# A minibinder against an archaeal response regulator

The starting design is a 90-residue minibinder that lays its strands and loops against a face made mostly of strands on its target, a two-component response regulator from Archaea.

Target sequence: MPDLNRVAKRMYNIHPNAMRLVVGEEIDGTFTLESAEFFQTDFQAEGGLDGDDAVYRFATTEHNDAVVVGRQRPGEDGWTMIGEVETVERVDATDATDA

Starting binder: SEIDYEKEPLFVFLERRIGGYLFNINVLPAGRDERGRKIWSVRIFPRKILPDGTTVPLKYMLRVEVLADELTDEVIDRLVAEALAAVKAQ

Folding the sequences together gives this model.
């Protein structure tokens, strides 16, 4: 069985809980995914960044080398290419509400 | 608004709404053929549109490789029609 992309697998396993993503050289923030799907090794997800009203989409590339990210701001017709997910981390328990 | 798929350097995300479904479309790099011609992987993920306007993913994906100089919005629309027919047949 082909290996899943490690970044995609971590995103999938953390969702629907919040996660820290570093995307390209411009975004380092807390994302929450509304959906995350694998079809064999092909990954797709959709979600949002805290403090932002844009929609973000994520997909693995053809050879599963990277997870690429597009953004669509409210009122935009299309998707802006942001870059690749470089880092994926769980939000620490001290950053999350225990209640 | 108008995409030249042959000259696109990275990737393209699209949407199409038709027949009660939302189709998320990812056009992703798939390398080159033996003559150096660029190939796109077109992946189409259908979602059912519910009466309240929200969508739910379906357990189906259409995936097709297309030469970049042959990919157009008409080809995209033809592939979406194929995906629509497939989900309706289930």
């Amino acid at each position: 069985m082909p290996d899943l992309n490690r970044v995609a697998k971590r995103m999938y396993n953390i969702h629907p809980n919040a996660m820290r993503l570093v995307v390209g050289e411009e975004i380092d923030g807390t994302f929450t995914l509304e959906s995350a799907e694998f079809f064999q090794t092909d990954f797709q997800a959709e979600g949002g960044l805290d403090g932002d009203d844009a929609v973000y989409r994520f997909a693995t590339t053809e050879h599963n080398d990277a997870v690429v990210v597009g953004r669509q701001r409210p009122g935009e017709d299309g998707w802006t290419m942001i870059g690749e997910v470089e880092t994926v981390e769980r939000v620490d328990a001290t950053d999350a509400t225990d209640a | 608004s108008e995409i030249d798929y042959e000259k696109e350097p990275l990737f393209v995300f699209l949407e199409r709404r038709i027949g009660g479904y939302l189709f998320n479309i990812n056009v992703l790099p798939a390398g080159r053929d033996e003559r150096g011609r660029k190939i796109w992987s077109v992946r189409i993920f259908p979602r059912k549109i519910l009466p309240d306007g929200t969508t739910v993913p379906l357990k189906y994906m259409l995936r097709v490789e297309v030469l970049a100089d042959e990919l157009t919005d008409e080809v995209i629309d033809r592939l979406v029609a194929e995906a629509l027919a497939a989900v309706k047949a289930q």

All structures and outcomes here are computed, so a prediction rather than an assay decides each comparison.

At one end of the interface, binder Leu10, Phe11 and Phe13 cover a largely hydrophobic patch that includes target Val68, Trp79 and Met81. In the middle, target Arg57 hydrogen-bonds to binder Asn26 and to the backbones of binder Leu14 and Ile25. At the other end, binder Arg43 and Arg63 form salt bridges with target Asp42 and Glu62. Each trial mutates the best design so far, called the baseline, and is compared with it.

## The polar centre and the acidic edge

Trial 1 makes N24Q in strand 2, and this form of the binder is predicted to grip the target about as tightly. Binder Asn24 rests against target Arg57. The longer glutamine keeps that contact and adds hydrogen bonds to target Gln44 and Glu46, which may only repay the cost of displacing water. The baseline stays.

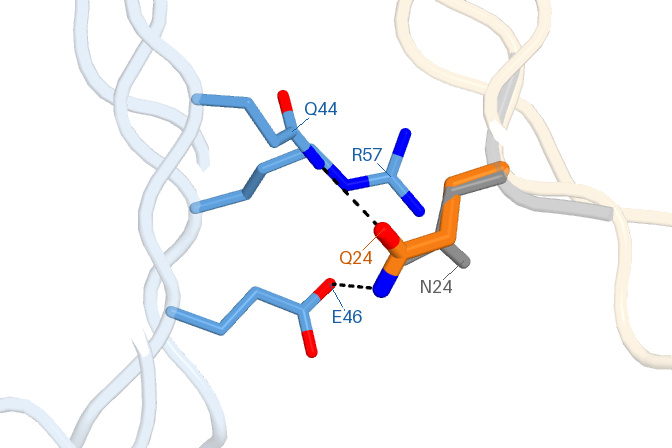
N24Q, with the old side chain in gray, the new one in orange, and target Gln44, Glu46 and Arg57 in blue. The close-ups each come from a single predicted structure, whose polar contacts are dashed; the text follows the consensus of the predictions, so the two can differ.

Trial 2 makes P29Y+R63K, and predicted engagement with the target intensifies greatly. Binder position 29, in strand 2, only grazes target Glu62 as either proline or tyrosine. In strand 5, Lys63 keeps the arginine's salt bridges and also packs against target Asp42, while binder Arg47 loses its bridge to target Glu37. These small shifts do not explain so large a gain, and neither mutation can be credited alone. Both enter the baseline.

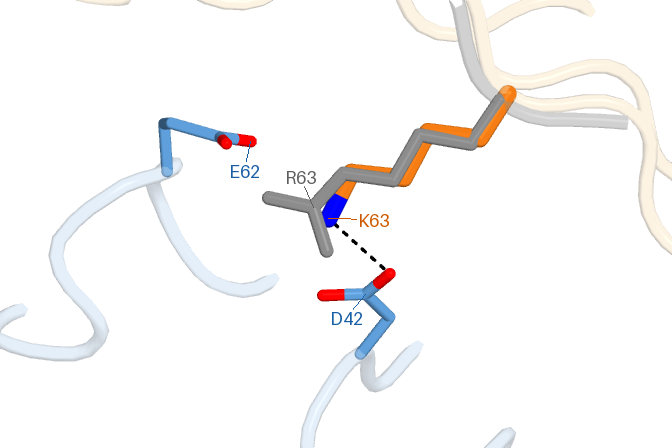
R63K beside target Asp42 and Glu62.

## The hydrophobic patch and the neighbouring strands

Trial 3 makes L10I+F13V, and the variant is expected to bind less strongly. In a binder loop, Ile10 touches target Met81, where the baseline's Leu10 has no stable contact. In strand 1, Phe13 spans target Arg57, Ala59, Gly70 and Trp79, but valine reaches only Arg57 and Trp79. The binder's Leu14 backbone bond also goes. Reduced coverage is a plausible cause, and neither mutation is kept.

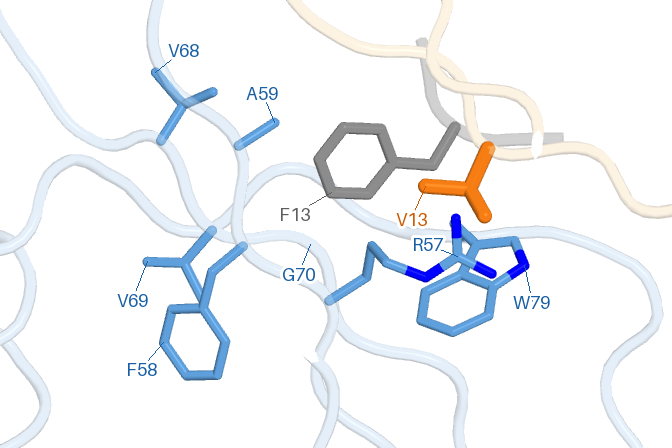
F13V among target Arg57, Ala59, Gly70 and Trp79.

Trial 4 makes L28I+R43K, and the modelled grip is about as tight as before. In strand 2, binder residue 28 shifts from target Ala59 to Thr61 and Glu62. In strand 3, Lys43 lacks the arginine's hydrogen bond to the target Thr60 backbone but still bridges Asp42 and Glu62, suggesting that positive charge is the main need here. The baseline is unchanged.

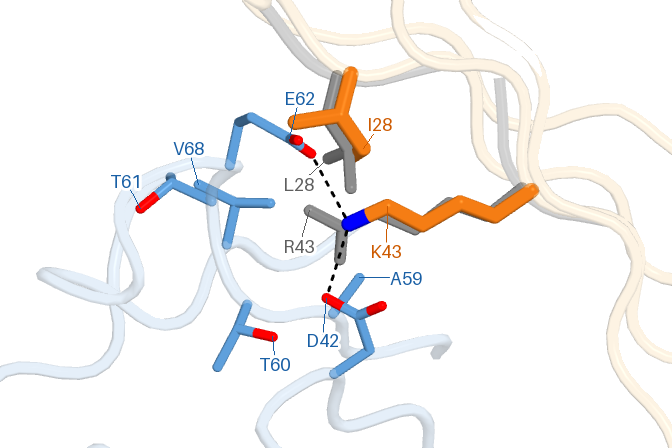
L28I+R43K with target Asp42, Ala59, Thr60, Thr61 and Glu62.

Trial 5 makes F13I+L28P, and computed engagement fades sharply. Like valine, binder Ile13 gives up target Ala59 and Gly70, while Pro28 touches target Thr61 in place of Ala59. The binder also loses its Ile25 backbone bond and the bridge from Lys63 to target Glu62. Proline has no backbone NH and may distort strand 2, although the two effects cannot be separated. Both mutations are dropped.

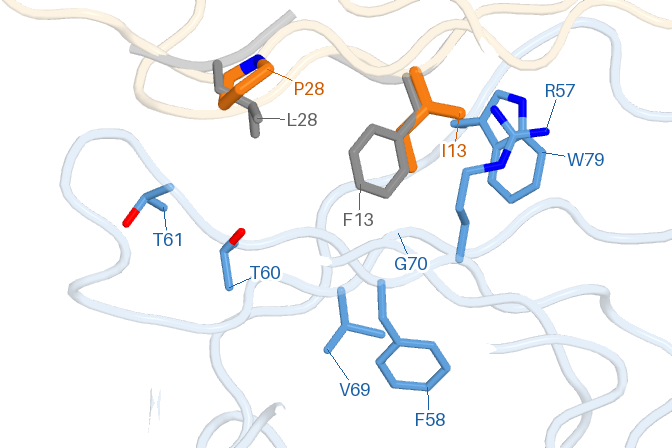
F13I+L28P near target Arg57, Thr61, Gly70 and Trp79.

## Around target Arg57 and Phe39

Trial 6 makes N24Q+N26H in strand 2, and the variant is predicted to bind far less strongly. Binder Gln24 keeps the baseline's contacts with target Glu46 and Arg57. His26 merely leans on target Arg57 and Ala59, losing the asparagine's hydrogen bond to Arg57, and the binder's Ile25 backbone bond disappears too. Since N24Q alone is neutral in trial 1, histidine is the likelier cause. Neither is kept.

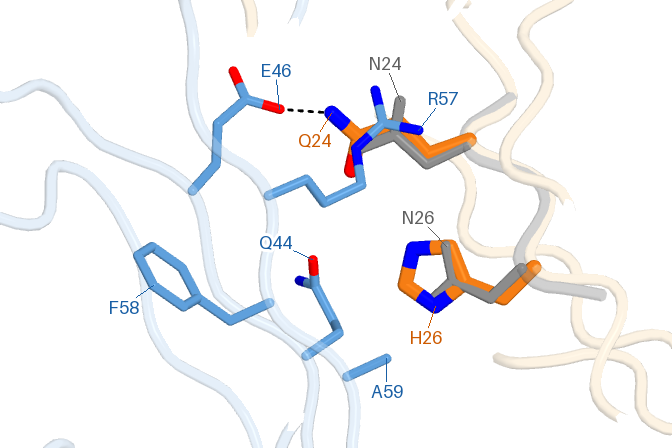
N24Q+N26H facing target Gln44, Glu46, Arg57 and Ala59.

Trial 7 makes F13M+L14D in strand 1, and this form is expected to grip less tightly. Binder Met13 trades target Ala59 for Met81, and Asp14 preserves the backbone bond to target Arg57. Farther off, binder Lys63 loses its bridge to target Glu62. A flexible chain may replace the flat ring poorly, or a charge may be unwelcome at position 14. The baseline stands.

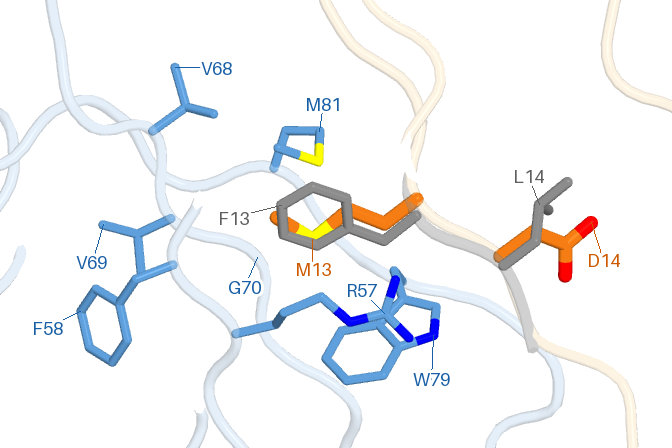
F13M+L14D with target Arg57, Gly70, Trp79 and Met81.

Trial 8 makes M61L in a binder loop, and predicted engagement remains roughly steady. Leucine lies against target Phe39 and Asp42 just as methionine does, though some contacts shift elsewhere. Either medium-sized hydrophobic side chain seems adequate, and the baseline retains Met61.

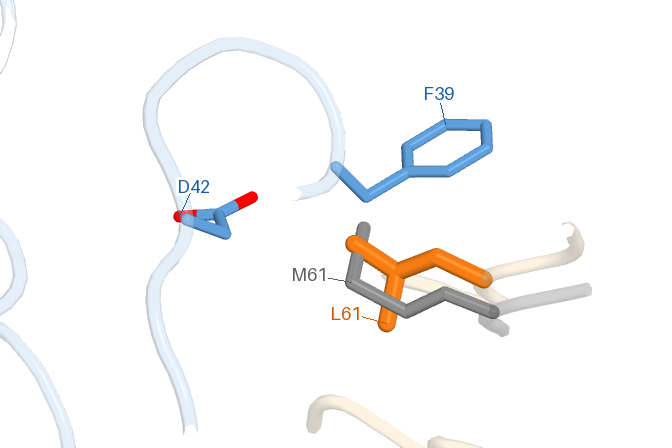
M61L beside target Phe39 and Asp42.

Trial 9 makes L14Q in strand 1, and the variant is computed to bind far less strongly. Binder Gln14 loses the backbone bond to target Arg57, and neighbouring Phe13 slips off target Ala59 and Gly70. A side chain can thus matter even when the backbone makes the contact, perhaps by positioning the strand. Polarity alone does not explain the lost bond, since Asp14 keeps it in trial 7. Leu14 stays.

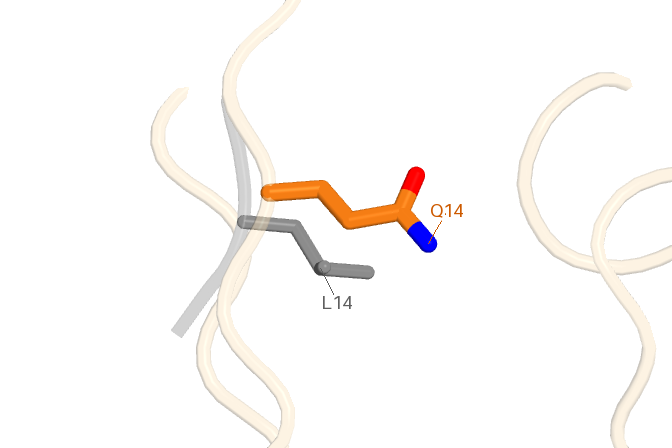
L14Q, with the old binder laid onto the new pose and no target residue close enough to draw.

## The hydrophobic patch and its rim

Trial 10 makes F11W+R47E, and predicted engagement fades sharply. In the baseline, the binder's loop residue Phe11 covers target Val68, Val69 and Met81, and its Arg47, in strand 3, hydrogen-bonds to target Ser35. The variant cannot be placed reliably on the target, so its contacts are unknown. Excess bulk and the charge reversal are both possible causes. Neither mutation is kept.

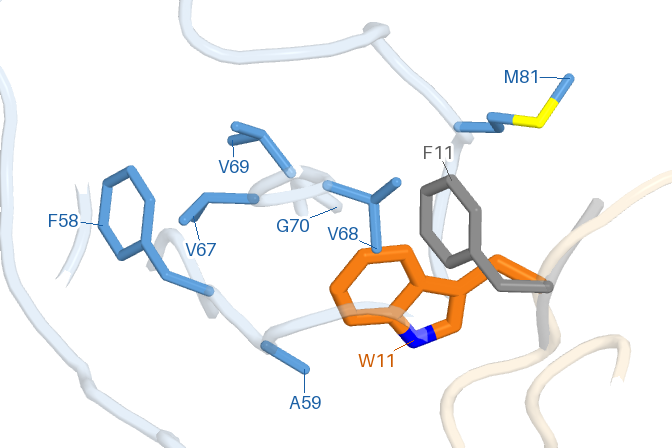
F11W, with the variant laid onto the earlier design's pose, near target Val68, Val69 and Met81.

Trial 11 makes F11P+E15D, and this form is predicted to grip far more tightly. Binder Pro11 retains target Val68 and Met81 but lets go of Val69. In strand 1, Glu15 only brushes target Gln72 and Trp79, whereas the shorter Asp15 forms a salt bridge with target Arg57 and both packs against and hydrogen-bonds to Trp79. These gains may outweigh its closeness to the like-charged target Glu46, and proline may stiffen the loop. The mutations share the credit and join the baseline.

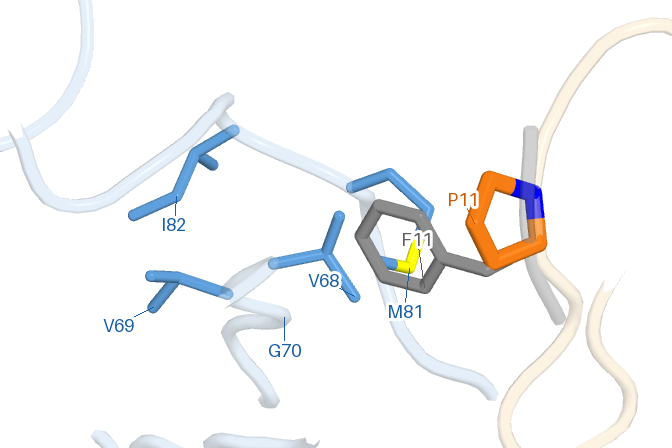
F11P near target Val68, Val69 and Met81.

Trial 12 makes F13W+N26Q, and the variant is expected to bind far less strongly. Binder Trp13 gains target Val68 and Val69 but leaves Ala59. Gln26 keeps a hydrogen bond to target Gln44, yet exchanges the one to Arg57 for one to the Phe43 backbone. The binder's Leu14 backbone bond and Asp15 hydrogen bond also vanish. The larger side chains may push the polar network out of register, and both are discarded.

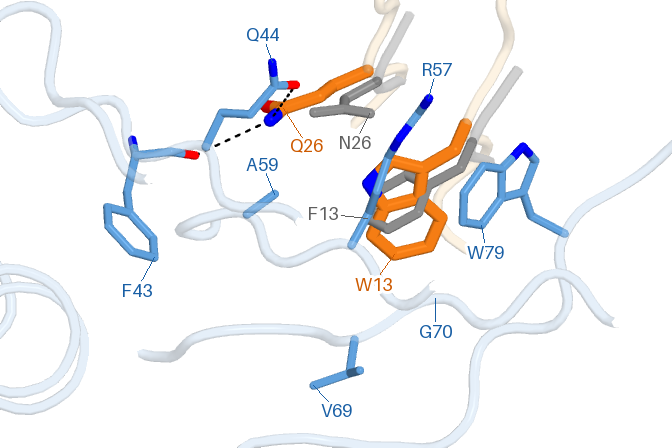
F13W+N26Q among target Phe43, Gln44, Arg57, Ala59 and Trp79.

## Along the target's Glu62 loop

Trial 13 makes L28T+Y29W in strand 2, and modelled engagement fades. Binder Leu28 now only skims the target, whereas Thr28 rests on target Thr61. Tryptophan at binder position 29, like tyrosine, hardly reaches target Glu62. The contacts do not explain the decline, and the baseline holds.

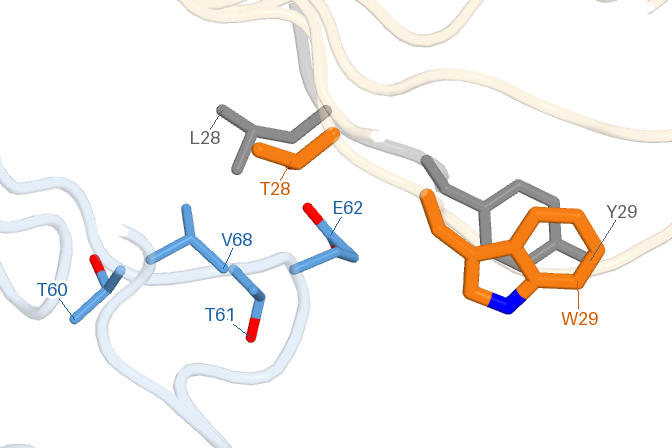
L28T+Y29W beside target Thr60, Thr61, Glu62 and Val68.

Trial 14 makes L10D+K63R, and the variant is predicted to bind less strongly. In this baseline, binder Leu10 lies against target Met81, a nonpolar contact that aspartate loses. Binder Arg63 keeps the salt bridges but lacks lysine's packing against target Asp42. This fits the preference for lysine that trial 2 suggests, though neither trial isolates it. Both mutations are dropped.

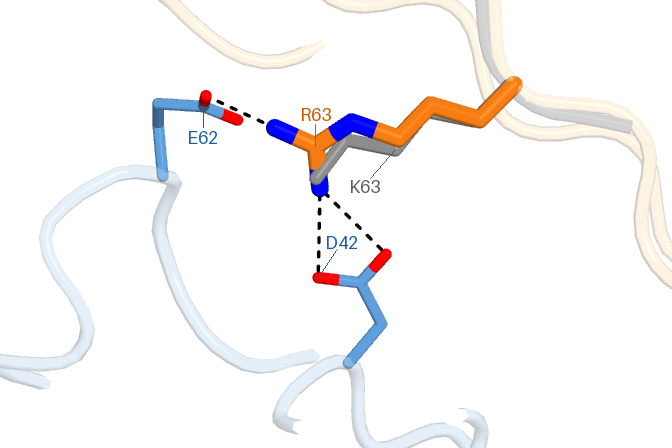
K63R with target Asp42 and Glu62.

Trial 15 makes S41A in strand 3, and this form is computed to grip more tightly. Binder Ser41 hydrogen-bonds to target Glu62, while alanine simply sits against it. Nearby, binder Tyr29 gains contact with target His63, and binder Ala30 leaves Glu62. Because this glutamate already pairs with binder Arg43 and Lys63, a hydroxyl may add less than it costs to strip of water. S41A enters the baseline.

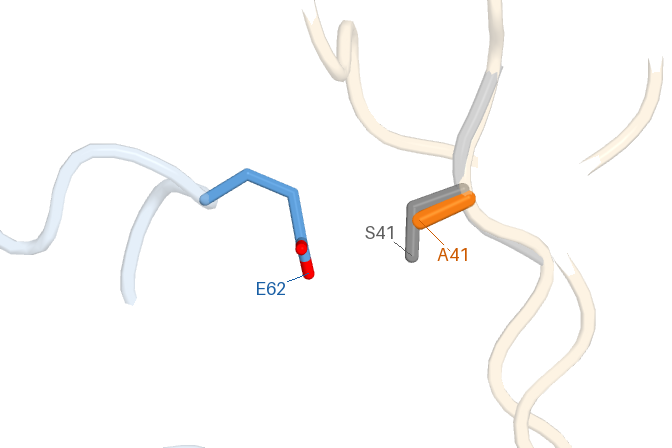
S41A beside target Glu62.

## The strands facing target Arg57 and the acidic edge

Trial 16 makes I25Y in strand 2, and predicted engagement fades sharply. Binder Ile25 offers its backbone to target Arg57, but Tyr25 holds no lasting contact with the target. Binder Leu10 also leaves target Met81. As at position 14, the side chain probably helps seat the strand, and a bulky ring may shift it. Ile25 stays.

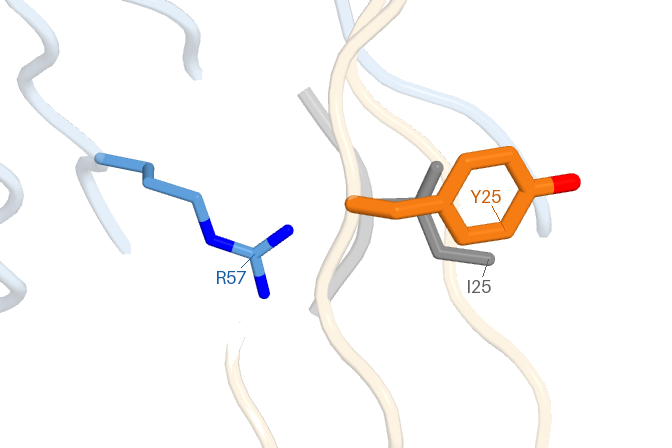
I25Y near target Arg57.

Trial 17 makes F13L+K63H, and the variant is expected to bind far less strongly. Binder Leu13 keeps target Arg57, Trp79 and Met81 but misses Ala59 and Gly70. Binder His63, mostly uncharged at neutral pH, offers target Asp42 and Glu62 hydrogen bonds in place of salt bridges. Poorer packing and lost charge could both contribute, and neither mutation is kept.

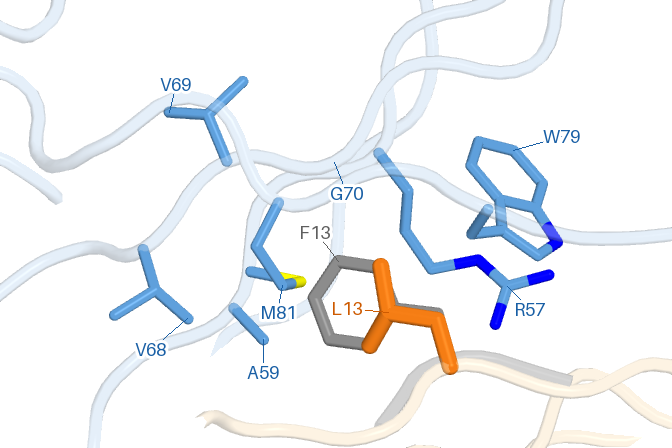
F13L among target Arg57, Ala59, Gly70, Trp79 and Met81.

Trial 18 makes N26S+E65D, and the modelled grip is far looser. Binder Asn26 hydrogen-bonds to target Gln44 and Arg57, whereas the shorter serine scarcely meets Gln44 and Ala59. The binder's Ile25 backbone bond is lost again. In strand 5, Asp65 remains near the like-charged target Glu62, as Glu65 is in the baseline. The contacts point toward position 26 without proving it responsible. The baseline stays.

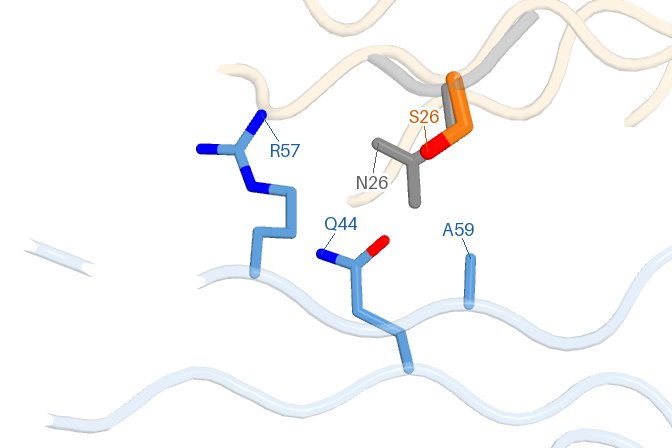
N26S facing target Gln44, Arg57 and Ala59.

## The whole interface

The best design comes from trial 15 and carries F11P+E15D+P29Y+S41A+R63K. Its interface is modelled with confidence, and it is predicted to bind far more strongly than the starting design.

Final binder: SEIDYEKEPLPVFLDRRIGGYLFNINVLYAGRDERGRKIWAVRIFPRKILPDGTTVPLKYMLKVEVLADELTDEVIDRLVAEALAAVKAQ

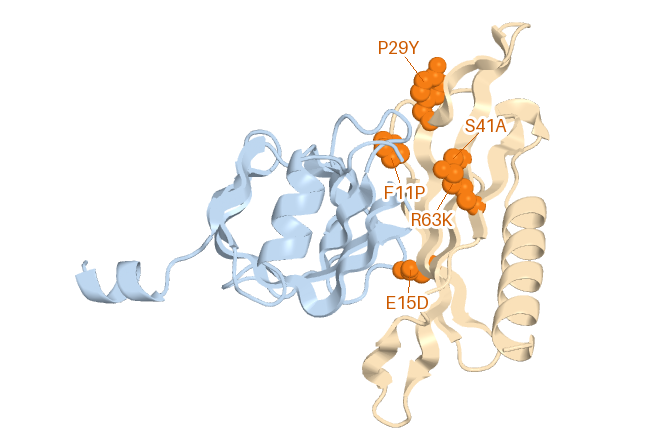
The final complex, with the target in pale blue, the binder in pale orange, and side chains that differ from the start as orange spheres.

The predictions favor a binder organized around target Arg57. Binder Leu14 and Ile25 present their backbones to it, Asn26 supplies an amide of suitable length, and Asp15, tested only together with Pro11, adds an opposite charge. On the hydrophobic patch they favor phenylalanine at binder position 13, supported by nonpolar residues at 10 and 11. Every replacement for Phe13 loses target Ala59 and fares worse, though always alongside a second mutation.

Facing target Asp42 and Glu62, the predictions favor positive side chains at binder positions 43 and 63 and a small alanine at 41. Binder positions 24 and 61 tolerate conservative swaps. The changes to avoid are those that resize binder residues 13 or 26, remove positive charge opposite the acidic edge, or disturb the backbone hydrogen bonds to target Arg57.